# Nanobody design against a PH domain-containing protein from Pseudomonadota

Target sequence: MDQRDEKRAWVTAIMTFIETQPYDPDRCARYVYTEALDAQAYRYRDRRLDTLLDTIGGMSAGDEFHYSRDELVEMLRSYLRDAE

Starting nanobody, numbered sequentially rather than by an antibody scheme: QVQLVESGGGVVQPGRSLRLSCAASGSLSSFTILGWYRQAPGKQRELVASIISIDDRLNYADSVKGRFTISRDNSKNTMYLQMNSLKPEDTAVYYCYARGFILARRLGRSNGNYWGQGTQVTVSS

The predicted pose of the binder on its target:
């Protein structure tokens, strides 16, 4: 699987998690934190992906950094559209 | 290692202005959250202002809205807090803050939160 396919699989998995679970910003942040670190998603050196992952993970820093479910899903879909 | 260094604090009279600066030793564009926190004696540290880099969303504490402005200059790796119409209740140590989780992992850190050492702001007659 090439890096483009791997990155898209990651974004799709995150979006599926957000859409199929009761929405909880802290749980979303932990999911991204745990899964992305274990998979070393930072190795792709893709600044857009890094920013997206850090934004979701950053919701654990406080309520003031929370995004809505719809906002996160749109950010993720926007990444997939641009990476085509 | 990325370091954050605040400057611009001091003692001023009520109603005056101060501008705080936070210089980063690395690129500010590597961080996804930039902000200022403050801690007054005997109180918990509180968020004053922040920028979320992905959409430039600004957040301000209610107590500073309309008086304080957060900004950044990526070419100088510096963020700013313009503090106008200062009040005695603004007296605190001000800390610059940045979060860059992917950056931290590339640097071998387990913690993506970066804090400055703090700068004192005292508003007193």

All structures and binding effects here are computed rather than measured, so they may be mistaken.

## CDR1 and CDR2 at target R47 and F65

The first variant is S29→E in the binder's CDR1, where serine hydrogen-bonds to target R47, including through the backbone. The change is computed to be neutral, and the baseline, the best design so far, remains the starting sequence. Glutamate forms a salt bridge with R47 in place of the hydrogen bonds, probably trading one polar interaction for another of similar worth.

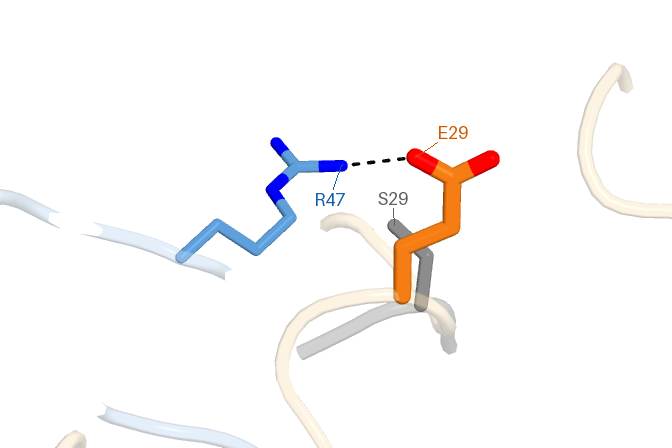
S29→E beside target R47, with the old side chain in gray, the new one in orange and the target in blue. Throughout, dashed lines are the polar contacts of just the one model drawn; a bond that most other predictions lack is treated as absent in the text.

S50→N alters a CDR2 serine that rests against target F65. This variant is far less likely to bind, by the model, and is dropped. It cannot be placed reliably on the target, so its contacts are unknown. One plausible explanation is that the larger amide has too little room beside the aromatic ring.

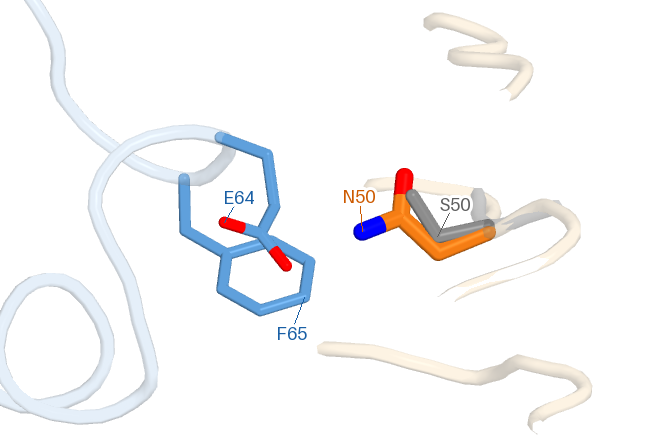
S50→N laid onto the earlier design's pose, with target E64 and F65.

## CDR3 and the surface around target D50 and D54

Binder S110, in CDR3, has no lasting contact with the target. With S110→E the design performs about the same in silico, so serine stays in the baseline. The glutamate also finds no consistent partner, which fits the lack of effect.

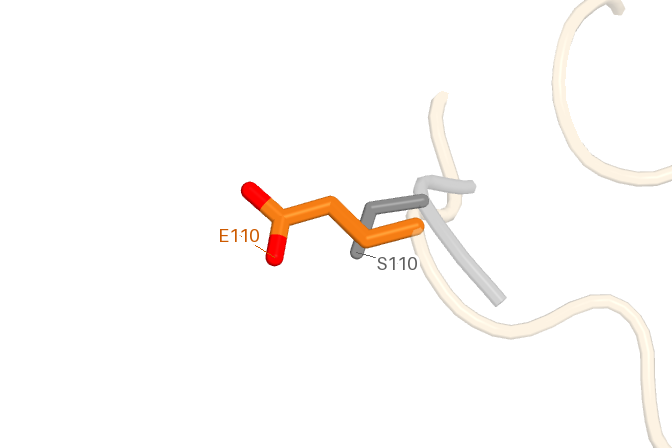
S110→E, with no target residue near enough to draw.

I102→K replaces a CDR3 isoleucine that lies against target Y42, D50 and D54 and hydrogen-bonds to D54 through its backbone. The modelled interface deteriorates sharply, and the change is discarded. No dependable binding arrangement emerges. Lysine might seem a natural partner for the aspartates, but the site appears to need the branched, nonpolar shape of isoleucine more than a positive charge.

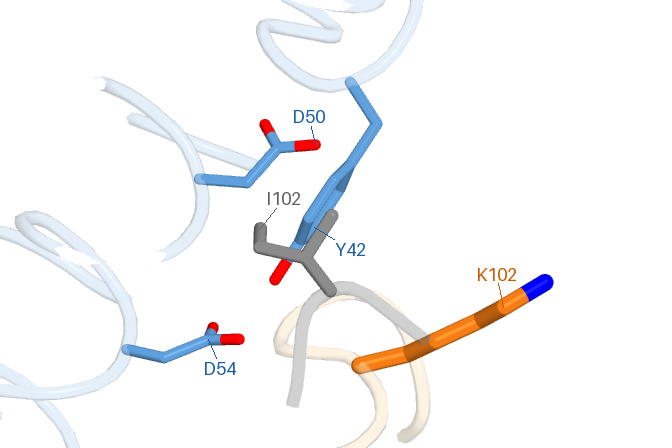
I102→K with target Y42, D50 and D54.

## CDR2 at target L52 and M75

The binder's I54 nestles among target T51, L52, T55 and M75. The variant I54→D underperforms badly in silico and is not kept. The model cannot settle on how it docks. Aspartate would have to give up its surrounding water to sit against leucine and methionine, with no positive charge among those partners to compensate, which is the likely cost.

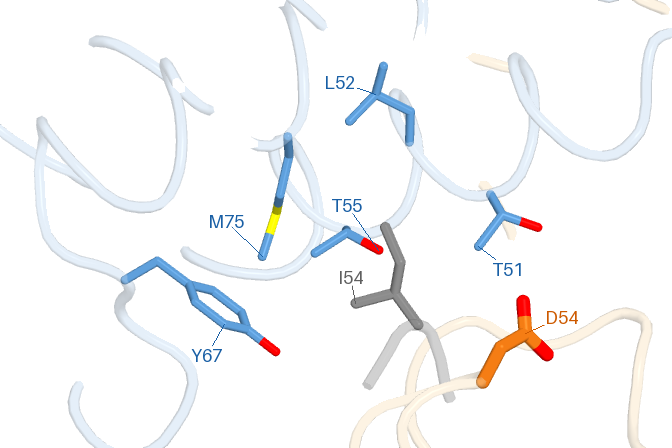
I54→D laid onto the earlier design's pose, with target T51, L52, T55, Y67 and M75.

## The aromatic contacts at target Y33, Y42 and Y67

F101→L changes a CDR3 residue whose ring contacts target Y33 and L37 while its backbone hydrogen-bonds to target D54. The modelled interface improves, and this variant becomes the baseline. Leucine keeps the same partners and the same hydrogen bond, so the contacts alone do not explain the gain. A smaller nonpolar side chain may simply fit this space more comfortably.

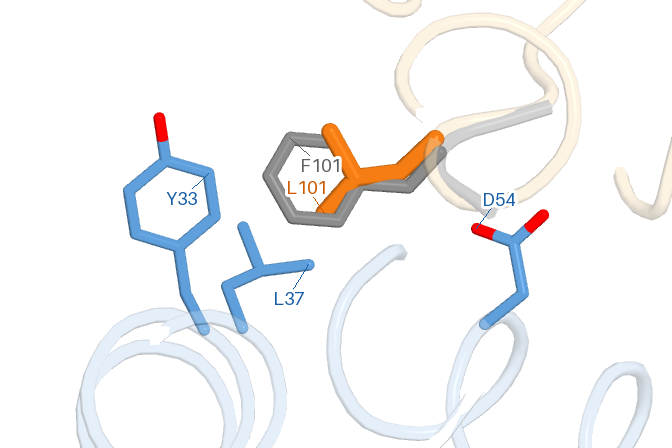
F101→L with target Y33, L37 and D54.

In CDR2, binder D55 both leans on target Y67 and hydrogen-bonds to it. Lengthening it by one carbon, D55→E, is computed to be strongly unfavorable, and aspartate is retained. The variant's position on the target becomes uncertain. Since the charge is unchanged, reach and geometry probably matter here: the longer side chain may be unable to meet the tyrosine without disturbing the loop.

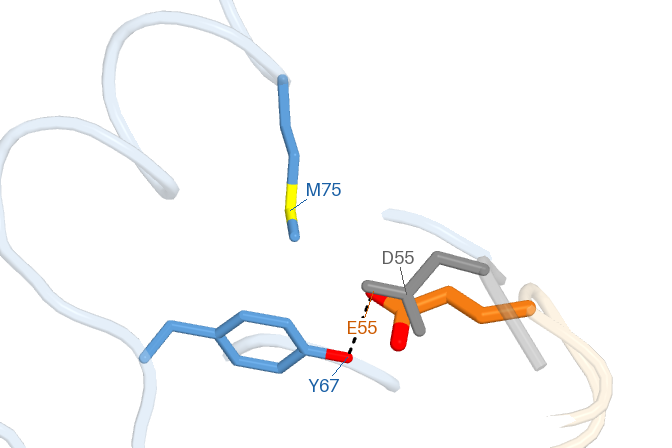
D55→E with target Y67 and M75.

R105→L removes the charge from a CDR3 residue that lies across target L37 and Y42. The design is about as likely to bind as the baseline, by the model, and the change is not carried forward. Leucine covers the same residues, although binder L101 loses touch with target L37. This suggests that arginine contributes mainly through its hydrocarbon stretch, which leucine can imitate.

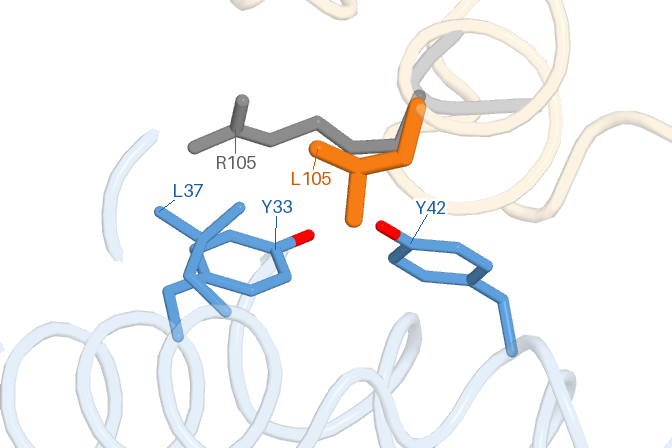
R105→L with target Y33, L37 and Y42.

## CDR3 beside target D54 and Y33

Binder G100 only grazes target D54. Placing a long, positive side chain there with G100→R makes the design underperform in silico, so the baseline stands. Arginine hardly engages the aspartate either. Meanwhile binder R99 loses target G58, L101 loses target L37, and R106 loses its hydrogen bond to the backbone of target Y42. The added bulk seems to displace the loop without earning a salt bridge.

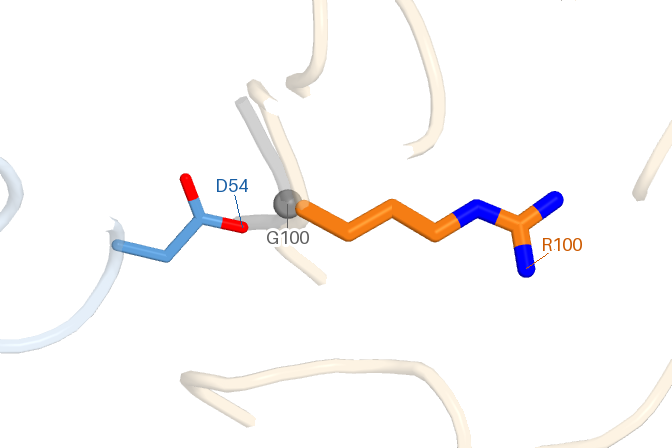
G100→R beside target D54.

S110→E is tried again, now on the baseline carrying L101, where the binder's serine just brushes target Y33. The change is computed to be favorable and joins the baseline. Residue 110 now makes a backbone hydrogen bond to Y33. Because the bond involves the backbone, the benefit may come from how the loop sits rather than from the added charge. A change that is neutral in one sequence can evidently matter in a closely related one.

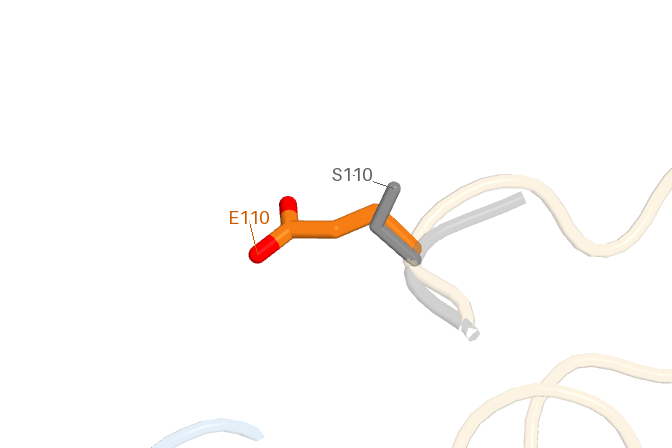
S110→E on the L101 baseline, with no target residue close enough to be shown.

G100→S puts a small hydroxyl side chain on the binder glycine that skims target D54. This variant outperforms the baseline in silico and replaces it, so S100, L101 and E110 all go forward. Serine hydrogen-bonds to D54. Binder I102 also regains its backbone hydrogen bond to D54, and R105 its contact with target L37, both of which had lapsed in the previous baseline. Serine is probably short enough to reach the carboxylate without the crowding that arginine appears to cause.

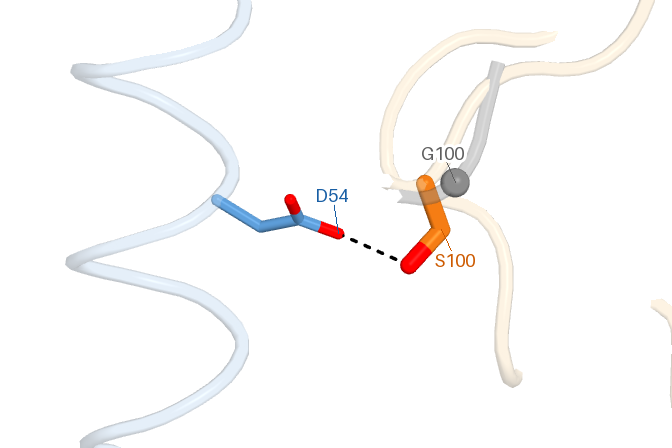
G100→S beside target D54.

## CDR3 from target Y42 to A61

R105→F offers an aromatic ring to target L37 and Y42, the residues that the binder's arginine lies across. The modelled interface deteriorates greatly, and arginine stays. Phenylalanine reaches the same partners, but binder I102 loses its backbone hydrogen bond to target D54. Since leucine is tolerated here on an earlier baseline, the trouble is more likely the broad, rigid ring than the loss of charge.

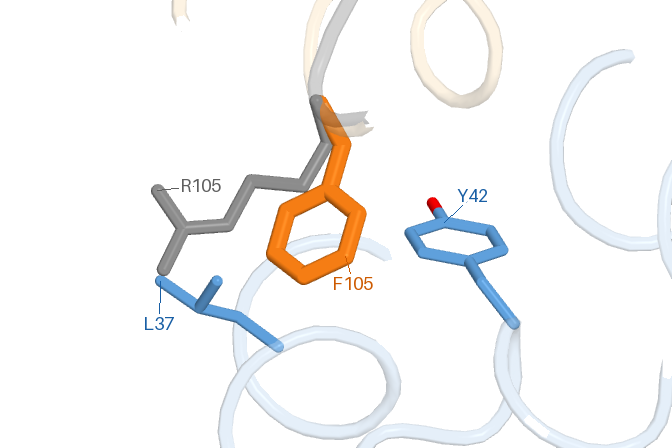
R105→F with target L37 and Y42.

Binder R99 hydrogen-bonds to target S60 and touches A61. R99→Y is computed to make no real difference and is not adopted. The tyrosine lies over target G57, G58 and A61 but gives up the hydrogen bond. Elsewhere, binder T32 picks up target T55 while binder S50 loses target F65. Glycines leave a flat surface that can suit a ring, and the gains and losses seem to cancel.

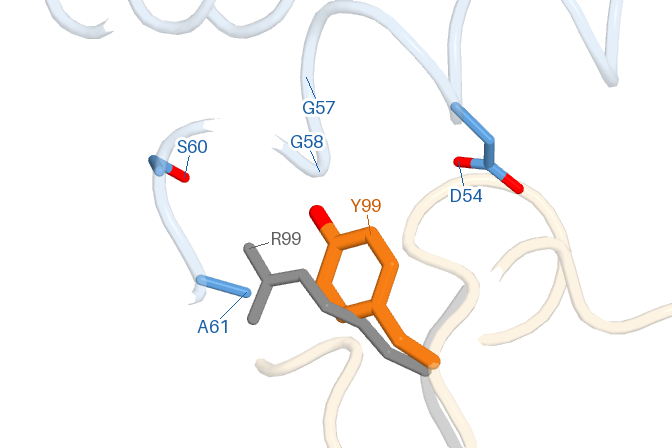
R99→Y with target D54, G57, G58, S60 and A61.

I102→S shrinks the binder isoleucine that sits against target Y42, D50 and D54 and makes a backbone hydrogen bond to D54. The result is less likely to bind, by the model, and is set aside. Serine keeps that bond, still touches Y42 and D50, and adds a hydrogen bond of its own to D54. However, binder R99 loses its bond to target S60, and R106 loses both its contact with target Y42 and its bond to that residue's backbone. Together with the lysine variant, this suggests that nonpolar bulk at 102 supports the surrounding loop.

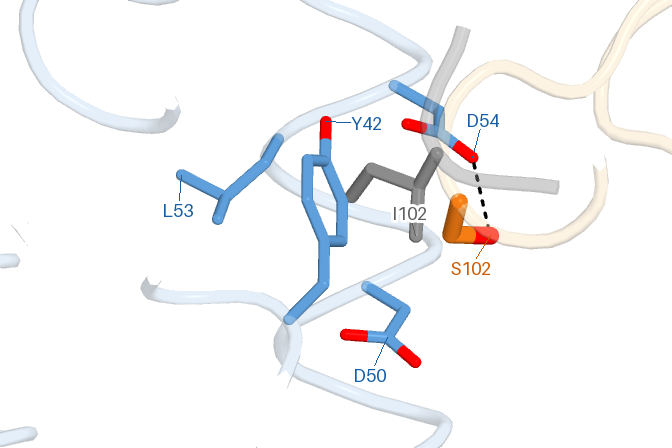
I102→S with target Y42, D50, L53 and D54.

L101→F restores the starting residue at a binder position where leucine now contacts target Y33 and G57, with a backbone hydrogen bond to D54. The reversal underperforms by a wide margin in silico, so leucine remains. Phenylalanine keeps Y33 and the hydrogen bond but touches target A36 instead of G57. Binder R106 again loses its hold on target Y42, and a backbone hydrogen bond gained between binder S29 and target R47 does not compensate. Both comparisons at 101 favor leucine, possibly because the ring shifts CDR3.

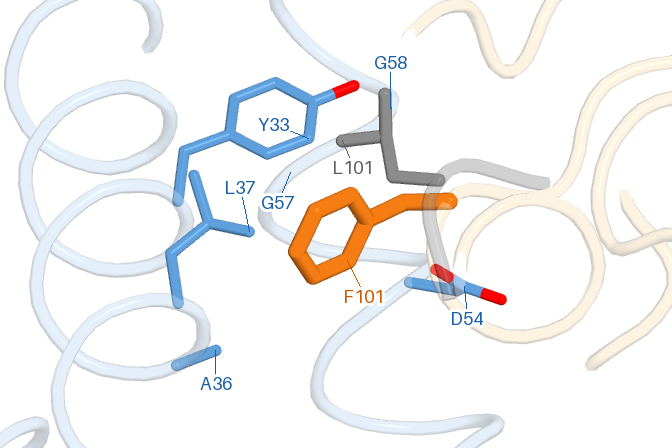
L101→F with target Y33, A36, L37, D54, G57 and G58.

## The surface around target G58, A61 and F65

In CDR1, binder I33 rests on target G58 and F65. I33→K is computed to be highly unfavorable and is not taken up. Lysine keeps both contacts and hydrogen-bonds to the backbone of target T55, while binder Y37 gains a hydrogen bond to target E64. The new bonds do not account for the outcome. The likely penalty is tucking a charge into a largely nonpolar spot.

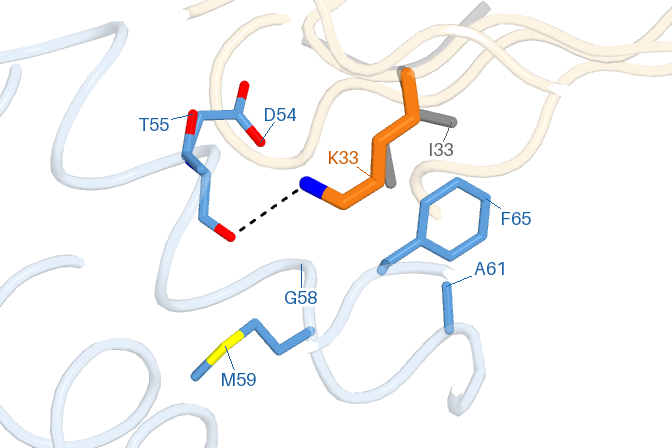
I33→K with target D54, T55, G58, M59, A61 and F65.

Y97→M changes a binder tyrosine at the base of CDR3 that makes only marginal contact with target A61. The modelled interface deteriorates, and the baseline is unchanged. Methionine has no persistent target contact. Binder T32 gains target T55, but I33 loses target G58, R99 loses its hydrogen bond to target S60, and L101 loses target G57. The tyrosine may therefore act as a support that positions its neighbors.

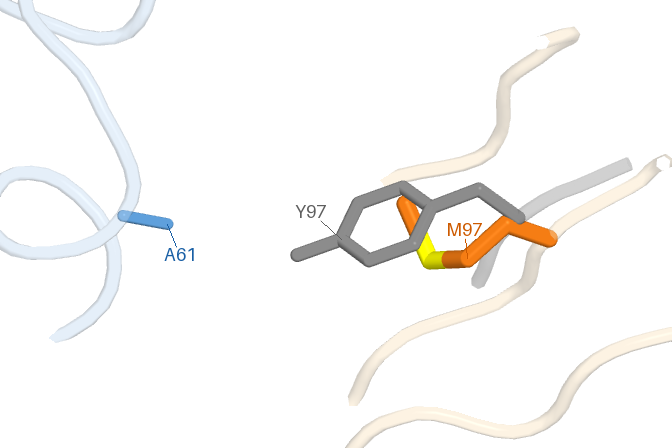
Y97→M beside target A61.

## The assembled interface

The best design overall carries G100→S + F101→L + S110→E. By the model, it is far more likely to bind than the starting nanobody, and its interface is predicted with confidence.

Final sequence: QVQLVESGGGVVQPGRSLRLSCAASGSLSSFTILGWYRQAPGKQRELVASIISIDDRLNYADSVKGRFTISRDNSKNTMYLQMNSLKPEDTAVYYCYARSLILARRLGRENGNYWGQGTQVTVSS

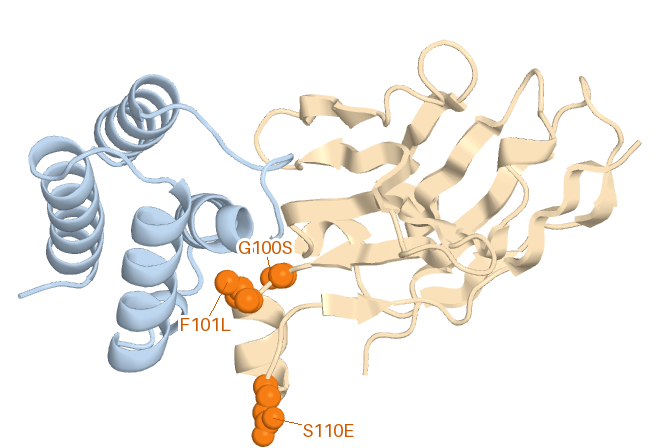
The whole final complex, with the target in pale blue, the binder in pale orange and the side chains that differ from the start as orange spheres.

## What this target wants from a binder

The predictions favor a CDR3 fitted closely around target D54. On the binder, that means a small hydrogen-bonding serine at 100, leucine rather than phenylalanine at 101, and isoleucine at 102, with the backbones of 101 and 102 also bonding to D54. Binder R106, which is never varied, adds a salt bridge to target D50. Glutamate at 110 is favored once L101 is present, though it has no steady contact in the final model.

Across CDR1 and CDR2, the model prefers nonpolar side chains at binder 33, against target G58 and F65, and at binder 54, against target L52 and M75. It also prefers the short S50 beside target F65 and the short D55 beside target Y67. Binder R57, also untested, pairs with target E71. There is more latitude at binder 29, 99 and 105, where glutamate, tyrosine and leucine respectively are computed to be neutral.

The predictions argue against charges at binder 33, 54 and 102, longer side chains at 50 and 55, arginine at 100, phenylalanine at 101 or 105, and methionine in place of the supporting Y97. An extra hydrogen bond or a nearby opposite charge does not guarantee a predicted gain; the model favors side chains whose size and shape leave the neighboring contacts intact.